# Stepwise changes to a nanobody against arsenate reductase

Target, arsenate reductase from Actinomycetes: MGQTTNGGTASWVPDSCTLPTVQVPLRLAEFDGFLGACARTVDRVDEHTVRIALDADAQVAARAADLATRESSCCSFFTFTVTATGGDLALTIQVPDGYVPVLDALASRATAVMRA

Starting nanobody, numbered sequentially along the chain: QVQLQESGGGLVQAGGSLRLSCTTSGFEDGLYIDSWFRQAPGEEREFVGAIMNIIGKTDYADSVEGRFTISRDNAKNTFYLQMNSLKTEDTAVYYCARGEFPFSSPYSEEDFDVWGQGTQVTVSS

The two are predicted to dock like this:
């Protein structure tokens, strides 16, 4: 918000940033809605990693990237990774040591939301 | 029925200390984020700090970092806000709140489902 607005004169900056990210943290209800609409499976890859298979669609990928970016904007202990490969789309969520109970809770919640 | 109940508010001189308590009851076992918010007259409710019930990780608003400490006593289902080096601008109604929240900071009031009634803290100059 400085002396000039974003947009209009970007040089090497990708114009993919036409929507300034509102610095709004990811909300639990929003995540639930995303999973309920777009998630196919939740798999516990290992103690520190959950993989959520998603509908392989460009709009779903864009949404996943938005959620991941908003969660990572400040102070997050989560690592979100969006992978699009071989016609598959996935959101991978990882935590460091000491936060495994948080990932346990997230995985249980994701499973419950999908089965509802 | 889930409930949160604050206690410990009151009048204190600037530079003084006060400890607030929030007792939680009726909740199933699980991962929760327990928080304190405050609201001064004519202002919106402001995040003060939070603690994850199992992990013990705390987060604080910049305005209180280093002066306020959140802790919990799991055996009593109670968490606390220790307020030190109080300033007149800390005068507010303080609310405790609990949410099911696996995501990290920053927290806002939408992240919390259950709220206490509030307790007044007044810091005199």
């Amino acid at each position: 918000m400085g002396q000039t607005t974003n947009g209009g004169t970007a040089s090497w900056v990708p114009d993919s940033c036409t929507l300034p990210t509102v610095q709004v943290p990811l909300r639990l209800a929003e995540f639930d809605g995303f999973l309920g609409a777009c998630a196919r499976t939740v798999d516990r890859v290992d103690e520190h990693t959950v993989r959520i298979a998603l509908d392989a669609d460009a709009q779903v990928a864009a949404r996943a990237a938005d959620l991941a970016t908003r969660e990572s904007s400040c102070c997050s202990f989560f690592t979100f990774t969006v992978t699009a490969t071989g016609g598959d789309l996935a959101l991978t969520i990882q935590v460091p040591d000491g936060y495994v109970p948080v990932l346990d809770a997230l995985a249980s919640r994701a499973t419950a939301v999908m089965r509802a | 029925q889930v409930q949160l109940q604050e206690s410990g508010g009151g009048l204190v001189q600037a530079g003084g200390s006060l400890r607030l308590s929030c007792t939680t009851s009726g909740f199933e076992d699980g991962l929760y984020i327990d928080s304190w918010f405050r609201q001064a007259p004519g202002e919106e409710r402001e995040f003060v700090g939070a603690i994850m019930n199992i992990i013990g990780k705390t987060d604080y608003a910049d305005s209180v970092e280093g002066r306020f400490t959140i802790s919990r006593d799991n055996a009593k289902n109670t968490f606390y806000l220790q307020m030190n080096s109080l300033k007149t601008e800390d005068t507010a109604v303080y609310y405790c709140a609990r949410g099911e929240f696996p995501f990290s900071s920053p927290y806002s009031e939408e992240d919390f489902d259950v709220w206490g009634q509030g307790t007044q803290v007044t810091v005199s100059s």

All structures and effects on binding described here were computed, and none was tested experimentally.

## Step 1: L31Y/F101P

The predicted effect of L31Y/F101P on binding, judged against the starting design, was a large reduction. Binder L31 had rested against target V102 and A105, and binder F101 against target L28. The variant could not be placed reliably. Tyrosine's bulk or proline's backbone constraint may have spoiled the fit, and the starting design remained the incumbent.

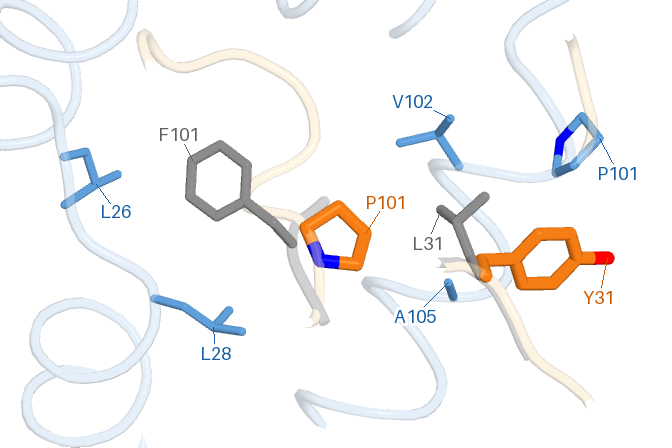
L31Y/F101P laid onto the earlier pose near target L28, V102 and A105, with old side chains gray, new ones orange and target residues blue. Here and below, any dashes link polar atoms that lie close in one sampled model; a bond that most other predictions lack is treated as absent in the text.

## Step 2: F103V

The modeled affinity of the F103V variant came out behind the incumbent's. Binder F103, in CDR3, had filled a largely hydrophobic pocket formed by target L26, L28, F31, E71, F78, F80 and L106. No dependable pose emerged with valine, which was probably too short to fill that space.

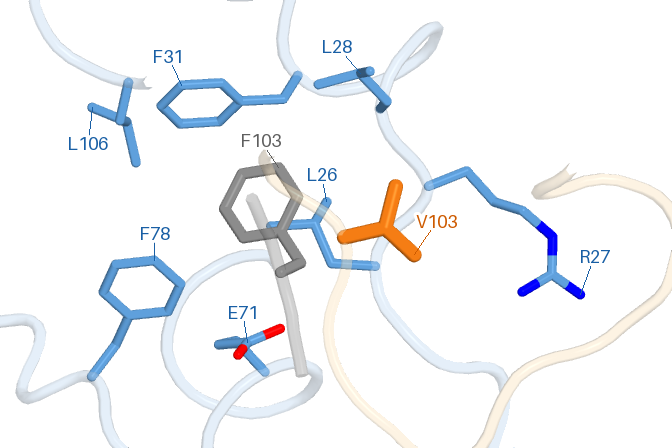
F103V laid onto the earlier pose among target L26, L28, F31, E71, F78 and L106.

## Step 3: F101Q

In the model, F101Q rendered the binder stickier toward the target. This CDR3 position traded contact with target L28 for contact with target R27. A flexible, polar glutamine plausibly suited the arginine's surroundings, and the variant became the incumbent.

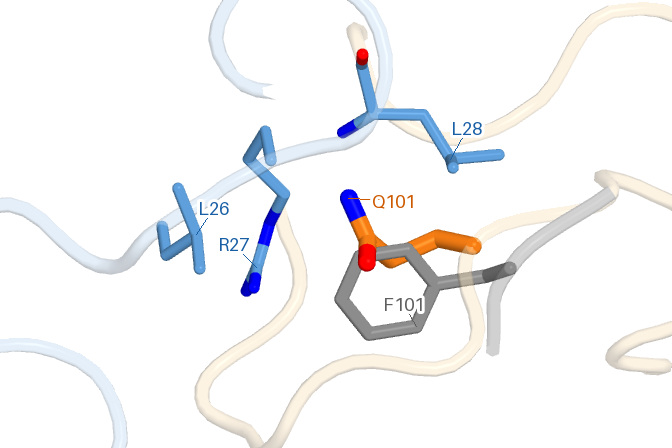
F101Q beside target L26, R27 and L28.

## Step 4: Q101L

There was reason to expect that Q101L made binding weaker. Whereas glutamine had leaned on target R27, leucine only grazed target L28, F77 and V102. Binder E100 and F103 gained contacts, but these apparently did not offset the separation of binder L31, K57 and P102 from target V102, F77 and L28, respectively. Glutamine stayed.

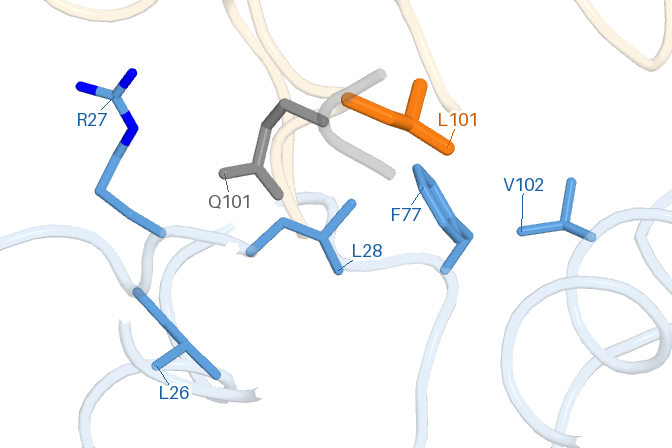
Q101L with target R27, L28, F77 and V102.

## Step 5: L31I/I33V/Q101F/S105G

Against L31I/I33V/Q101F/S105G, the incumbent was predicted to remain the better binder. Binder I31 kept target A105 but lost V102, while binder F101 returned from target R27 to L28. Binder position 33 made no lasting contact in either form, and position 105 stayed peripheral. Undoing step 3 may have contributed, although the changes were not separated.

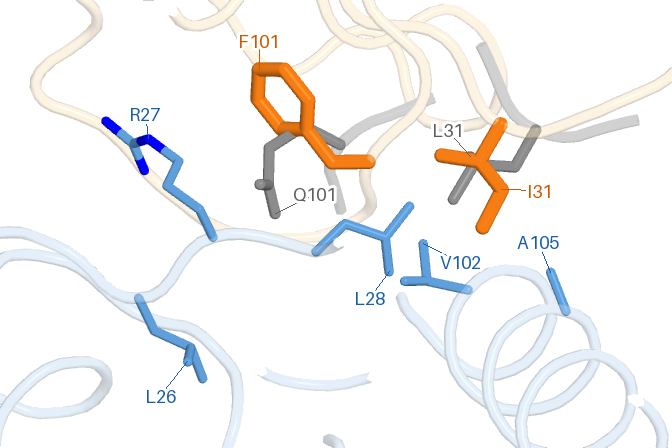
L31I and Q101F near target R27, L28, V102 and A105.

## Step 6: M52Q

Next to the incumbent, the M52Q variant was predicted to bind far worse. Binder M52, in CDR2, had lain against target F77, and the variant found no convincing pose. In this design, a polar amide seemed a poor substitute for methionine beside the aromatic ring.

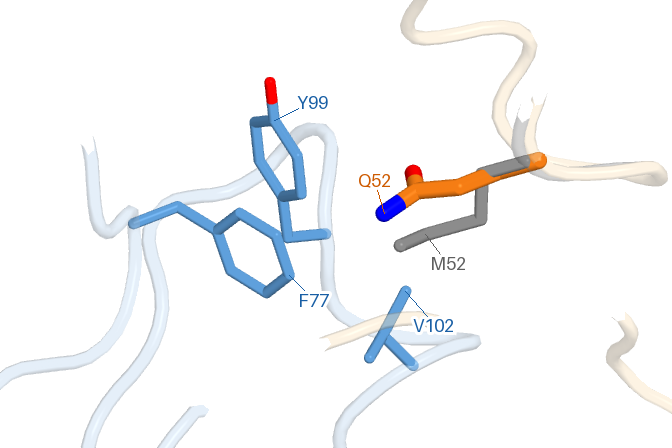
M52Q laid onto the earlier pose beside target F77, Y99 and V102.

## Step 7: P102F/S105G

The computed effect of P102F/S105G on binding was an improvement. Binder P102 had touched target L28, whereas phenylalanine also reached the helical target residues A105, L106 and R109. Binder G105 only brushed the surface, and binder Y107 gained contact with target R27. The ring's broader coverage offered a plausible explanation, though glycine's flexibility could have helped. Both changes were carried forward.

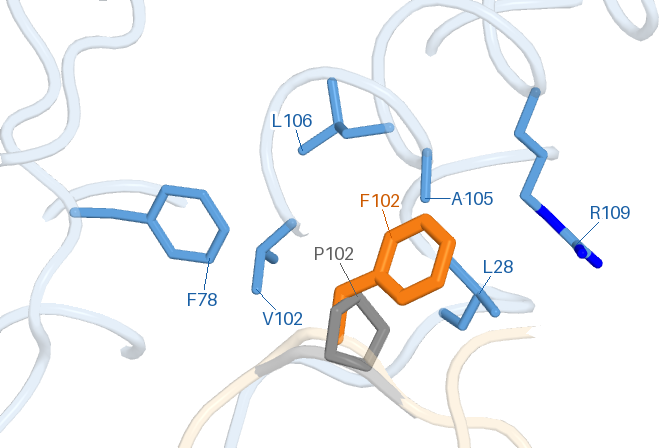
P102F against target L28, A105, L106 and R109.

## Step 8: L31I/M52Q/Q101L/P106E

The predicted affinity of the L31I/M52Q/Q101L/P106E variant came out far ahead of the incumbent's. The binder shifted on the target, and its residue 31 moved from target V102 to L28, A105 and L106. Binder Q52 still met target F77. Binder L101 still met target R27 but lacked glutamine's hydrogen bond to the target L28 backbone. Binder E106 barely reached the target, giving up proline's packing against target P25 and a backbone hydrogen bond to R27.

Elsewhere, binder E100 gained a backbone-to-backbone hydrogen bond with target L28, and binder I54 and I55 picked up target V102 and F77, respectively. Binder F102 now occupied the pocket originally filled by its neighbor F103. M52Q and Q101L had each been unfavorable alone, so their effects probably depended on the surrounding sequence and pose. All four changes entered the new incumbent.

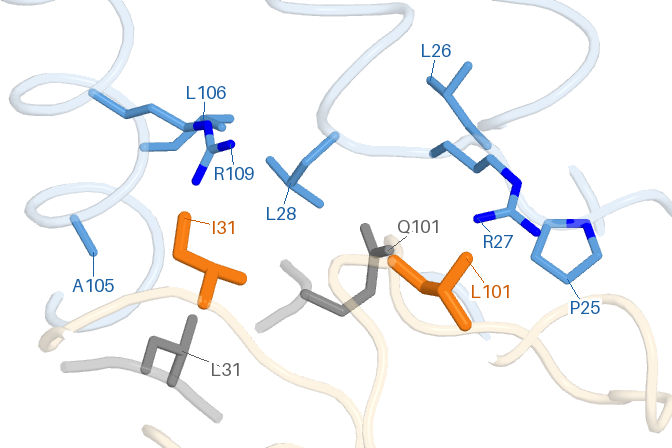
Q101L and L31I with target R27, L28, A105 and L106.

## Step 9: I31F/E100W

As modeled, I31F/E100W left the binder much less sticky toward the target. Binder E100 had formed a salt bridge with target R109 alongside its backbone bond to target L28, which binder I31 also touched. The variant had no trustworthy pose. Tryptophan removed the charge, and two large rings may have crowded this patch.

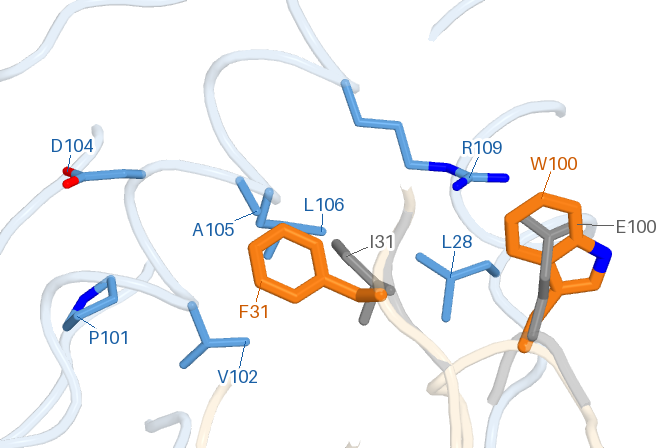
E100W and I31F laid onto the earlier pose near target L28, A105, L106 and R109.

## Step 10: I31F/E100L/E106K/D111Q

I31F/E100L/E106K/D111Q was expected to make binding much weaker. It removed three acidic binder side chains, including the partner of target R109, and altered binder D111, which had contacted target P25 and R27. Losing negative charge near these arginines was a possible cause, as was bulk at binder position 31, but no reliable pose was available to check either.

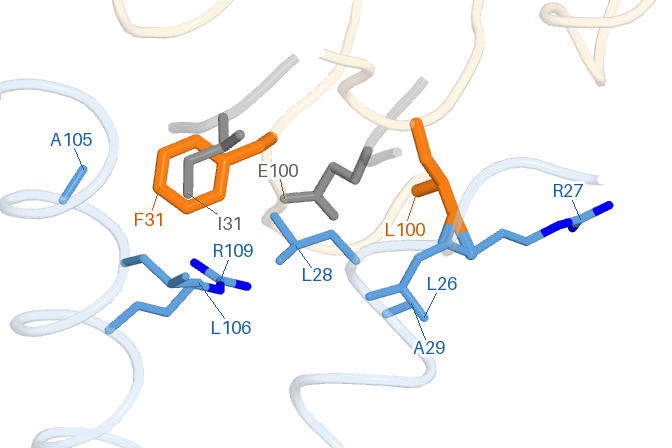
I31F and E100L near target L28, A105, L106 and R109.

## Step 11: Q52M/F102L

Faced with Q52M/F102L, the incumbent remained by far the better predicted binder. Binder L102 kept the backbone hydrogen bond to target L26 but lost the ring's contacts with target R27, F31, F80 and L106. Binder M52 added target V102, while binder I55 and K57 lost target F77. An underfilled pocket seemed the likeliest explanation, though F102L was not tested alone.

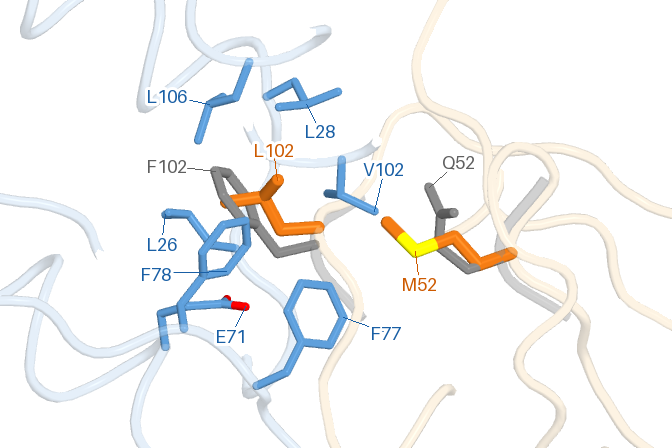
F102L and Q52M with target L26, L28, F77, F78 and V102.

## Step 12: E100M/L101Y/F102A/G105Y

Compared with the incumbent, the E100M/L101Y/F102A/G105Y variant was computed to bind far worse. It removed both the charge that paired with target R109 and the ring that filled the pocket, while adding two bulky tyrosines to CDR3. Any of these could have explained why it settled into no clear pose.

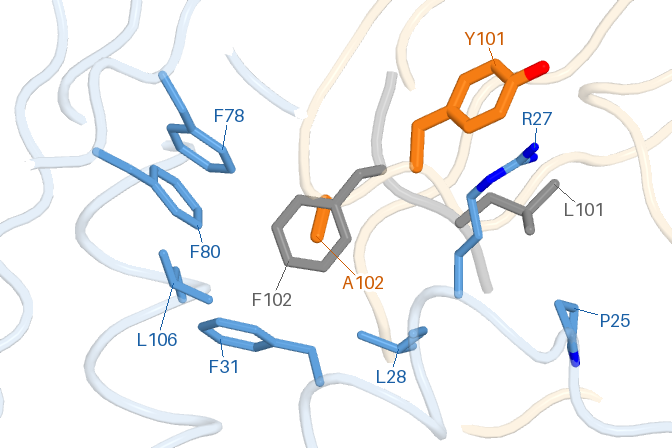
F102A and L101Y among target R27, L28, F31, F78, F80 and L106.

## Step 13: G105S

The predicted effect of G105S on binding was roughly neutral. Glycine had skimmed target C75, and serine skimmed target C74, suggesting that little depended on which small residue sat there. The incumbent kept glycine.

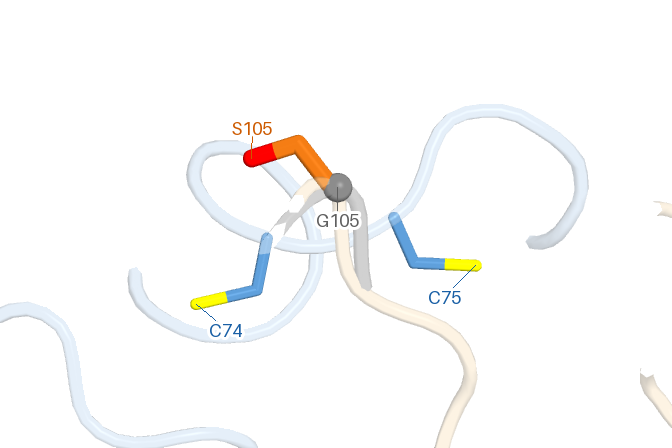
G105S beside target C74 and C75.

## Step 14: K57V

The modeled affinity of the K57V variant came out about even with the incumbent's. Valine at this CDR2 position retained target F77 and lost Y99, so lysine's charge and reach appeared dispensable. The change was not adopted.

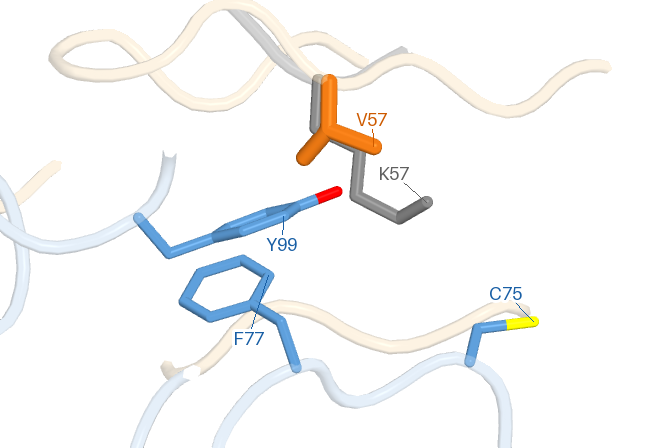
K57V near target C75, F77 and Y99.

## Step 15: Q52M/L101F/F102L/G105S

By prediction, Q52M/L101F/F102L/G105S rendered the binder far less sticky. Binder L102 again filled less of the pocket and this time also lost the backbone bond to target L26. Binder F101 moved from target R27 to P25, with which binder S104 and Y107 lost contact. Added packing by binder M52 and S105 apparently could not compensate, echoing step 11.

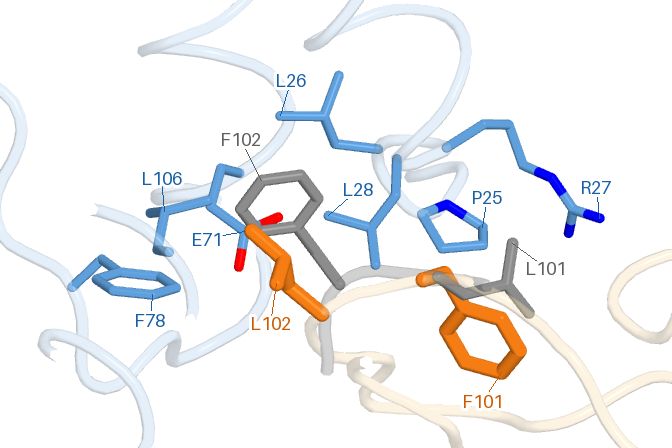
F102L and L101F with target P25, L26, R27, L28 and F78.

## Step 16: I55V

There was reason to expect that I55V made binding neither appreciably stronger nor weaker. Valine preserved this CDR2 position's contacts with target F77, Y99, P101 and V102, so the smaller branched side chain seemed sufficient. The incumbent was unchanged.

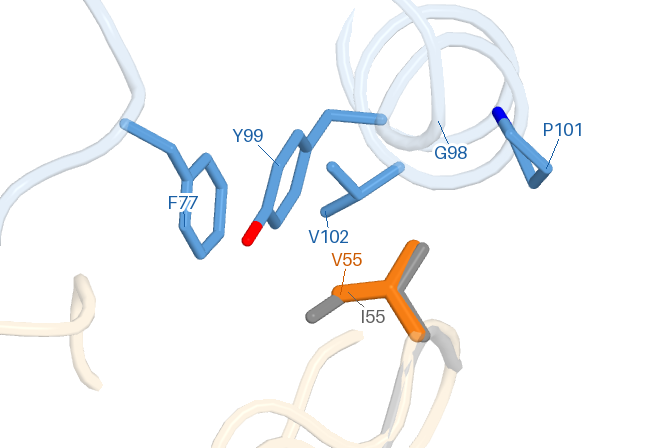
I55V against target F77, Y99, P101 and V102.

## Step 17: I31L/L101F/G105S/E106F

Against I31L/L101F/G105S/E106F, the incumbent was predicted to be much the better binder. The changed residues largely kept their contacts, which explained little of so large a drop. Elsewhere, binder Q52, I55 and F102 lost target F77, P101 and R27, respectively, hinting at a wider loosening.

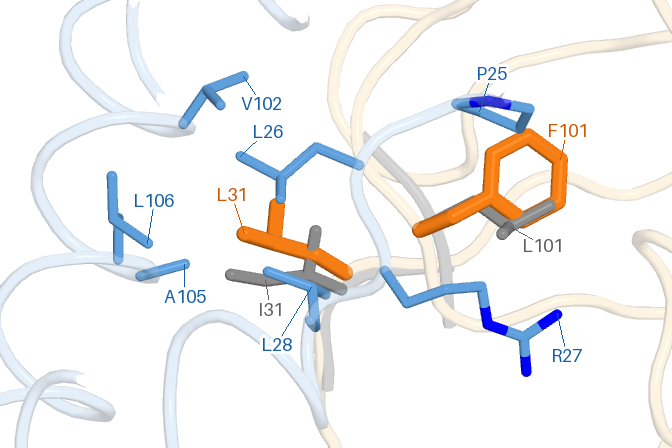
I31L and L101F near target P25, R27, L28, A105 and L106.

## What the predictions favored

The best design came from step 8 and was predicted to bind far better than the start. It carried L31I/M52Q/F101L/P102F/S105G/P106E.

Final sequence: QVQLQESGGGLVQAGGSLRLSCTTSGFEDGIYIDSWFRQAPGEEREFVGAIQNIIGKTDYADSVEGRFTISRDNAKNTFYLQMNSLKTEDTAVYYCARGELFFSGEYSEEDFDVWGQGTQVTVSS

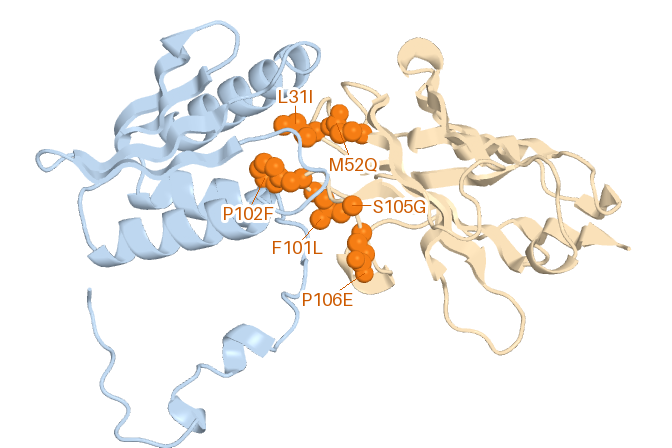
The final complex, with the target pale blue, the binder pale orange and side chains that differ from the start as orange spheres.

Above all, the predictions favored a CDR3 phenylalanine in the pocket lined by target L26, L28, F31, F78, F80 and L106, supplied first by binder position 103 and finally by 102. Around it, they favored backbone pairing with target L26 and L28, and acidic binder residues E100 and D113 opposite target R109 and R27, respectively.

Aliphatic side chains suited the remaining surface, with binder I31 against target L28, A105 and L106, and binder I54 and I55 against target P101 and V102. Binder positions 55 and 57 tolerated valine, and 105 tolerated serine, while preferences at 52 and 101 appeared to depend on context.

The predictions argued against shrinking the pocket residue, and against combinations that removed the charge of binder E100 or put an aromatic ring at binder position 31, although those last two features were never tested alone.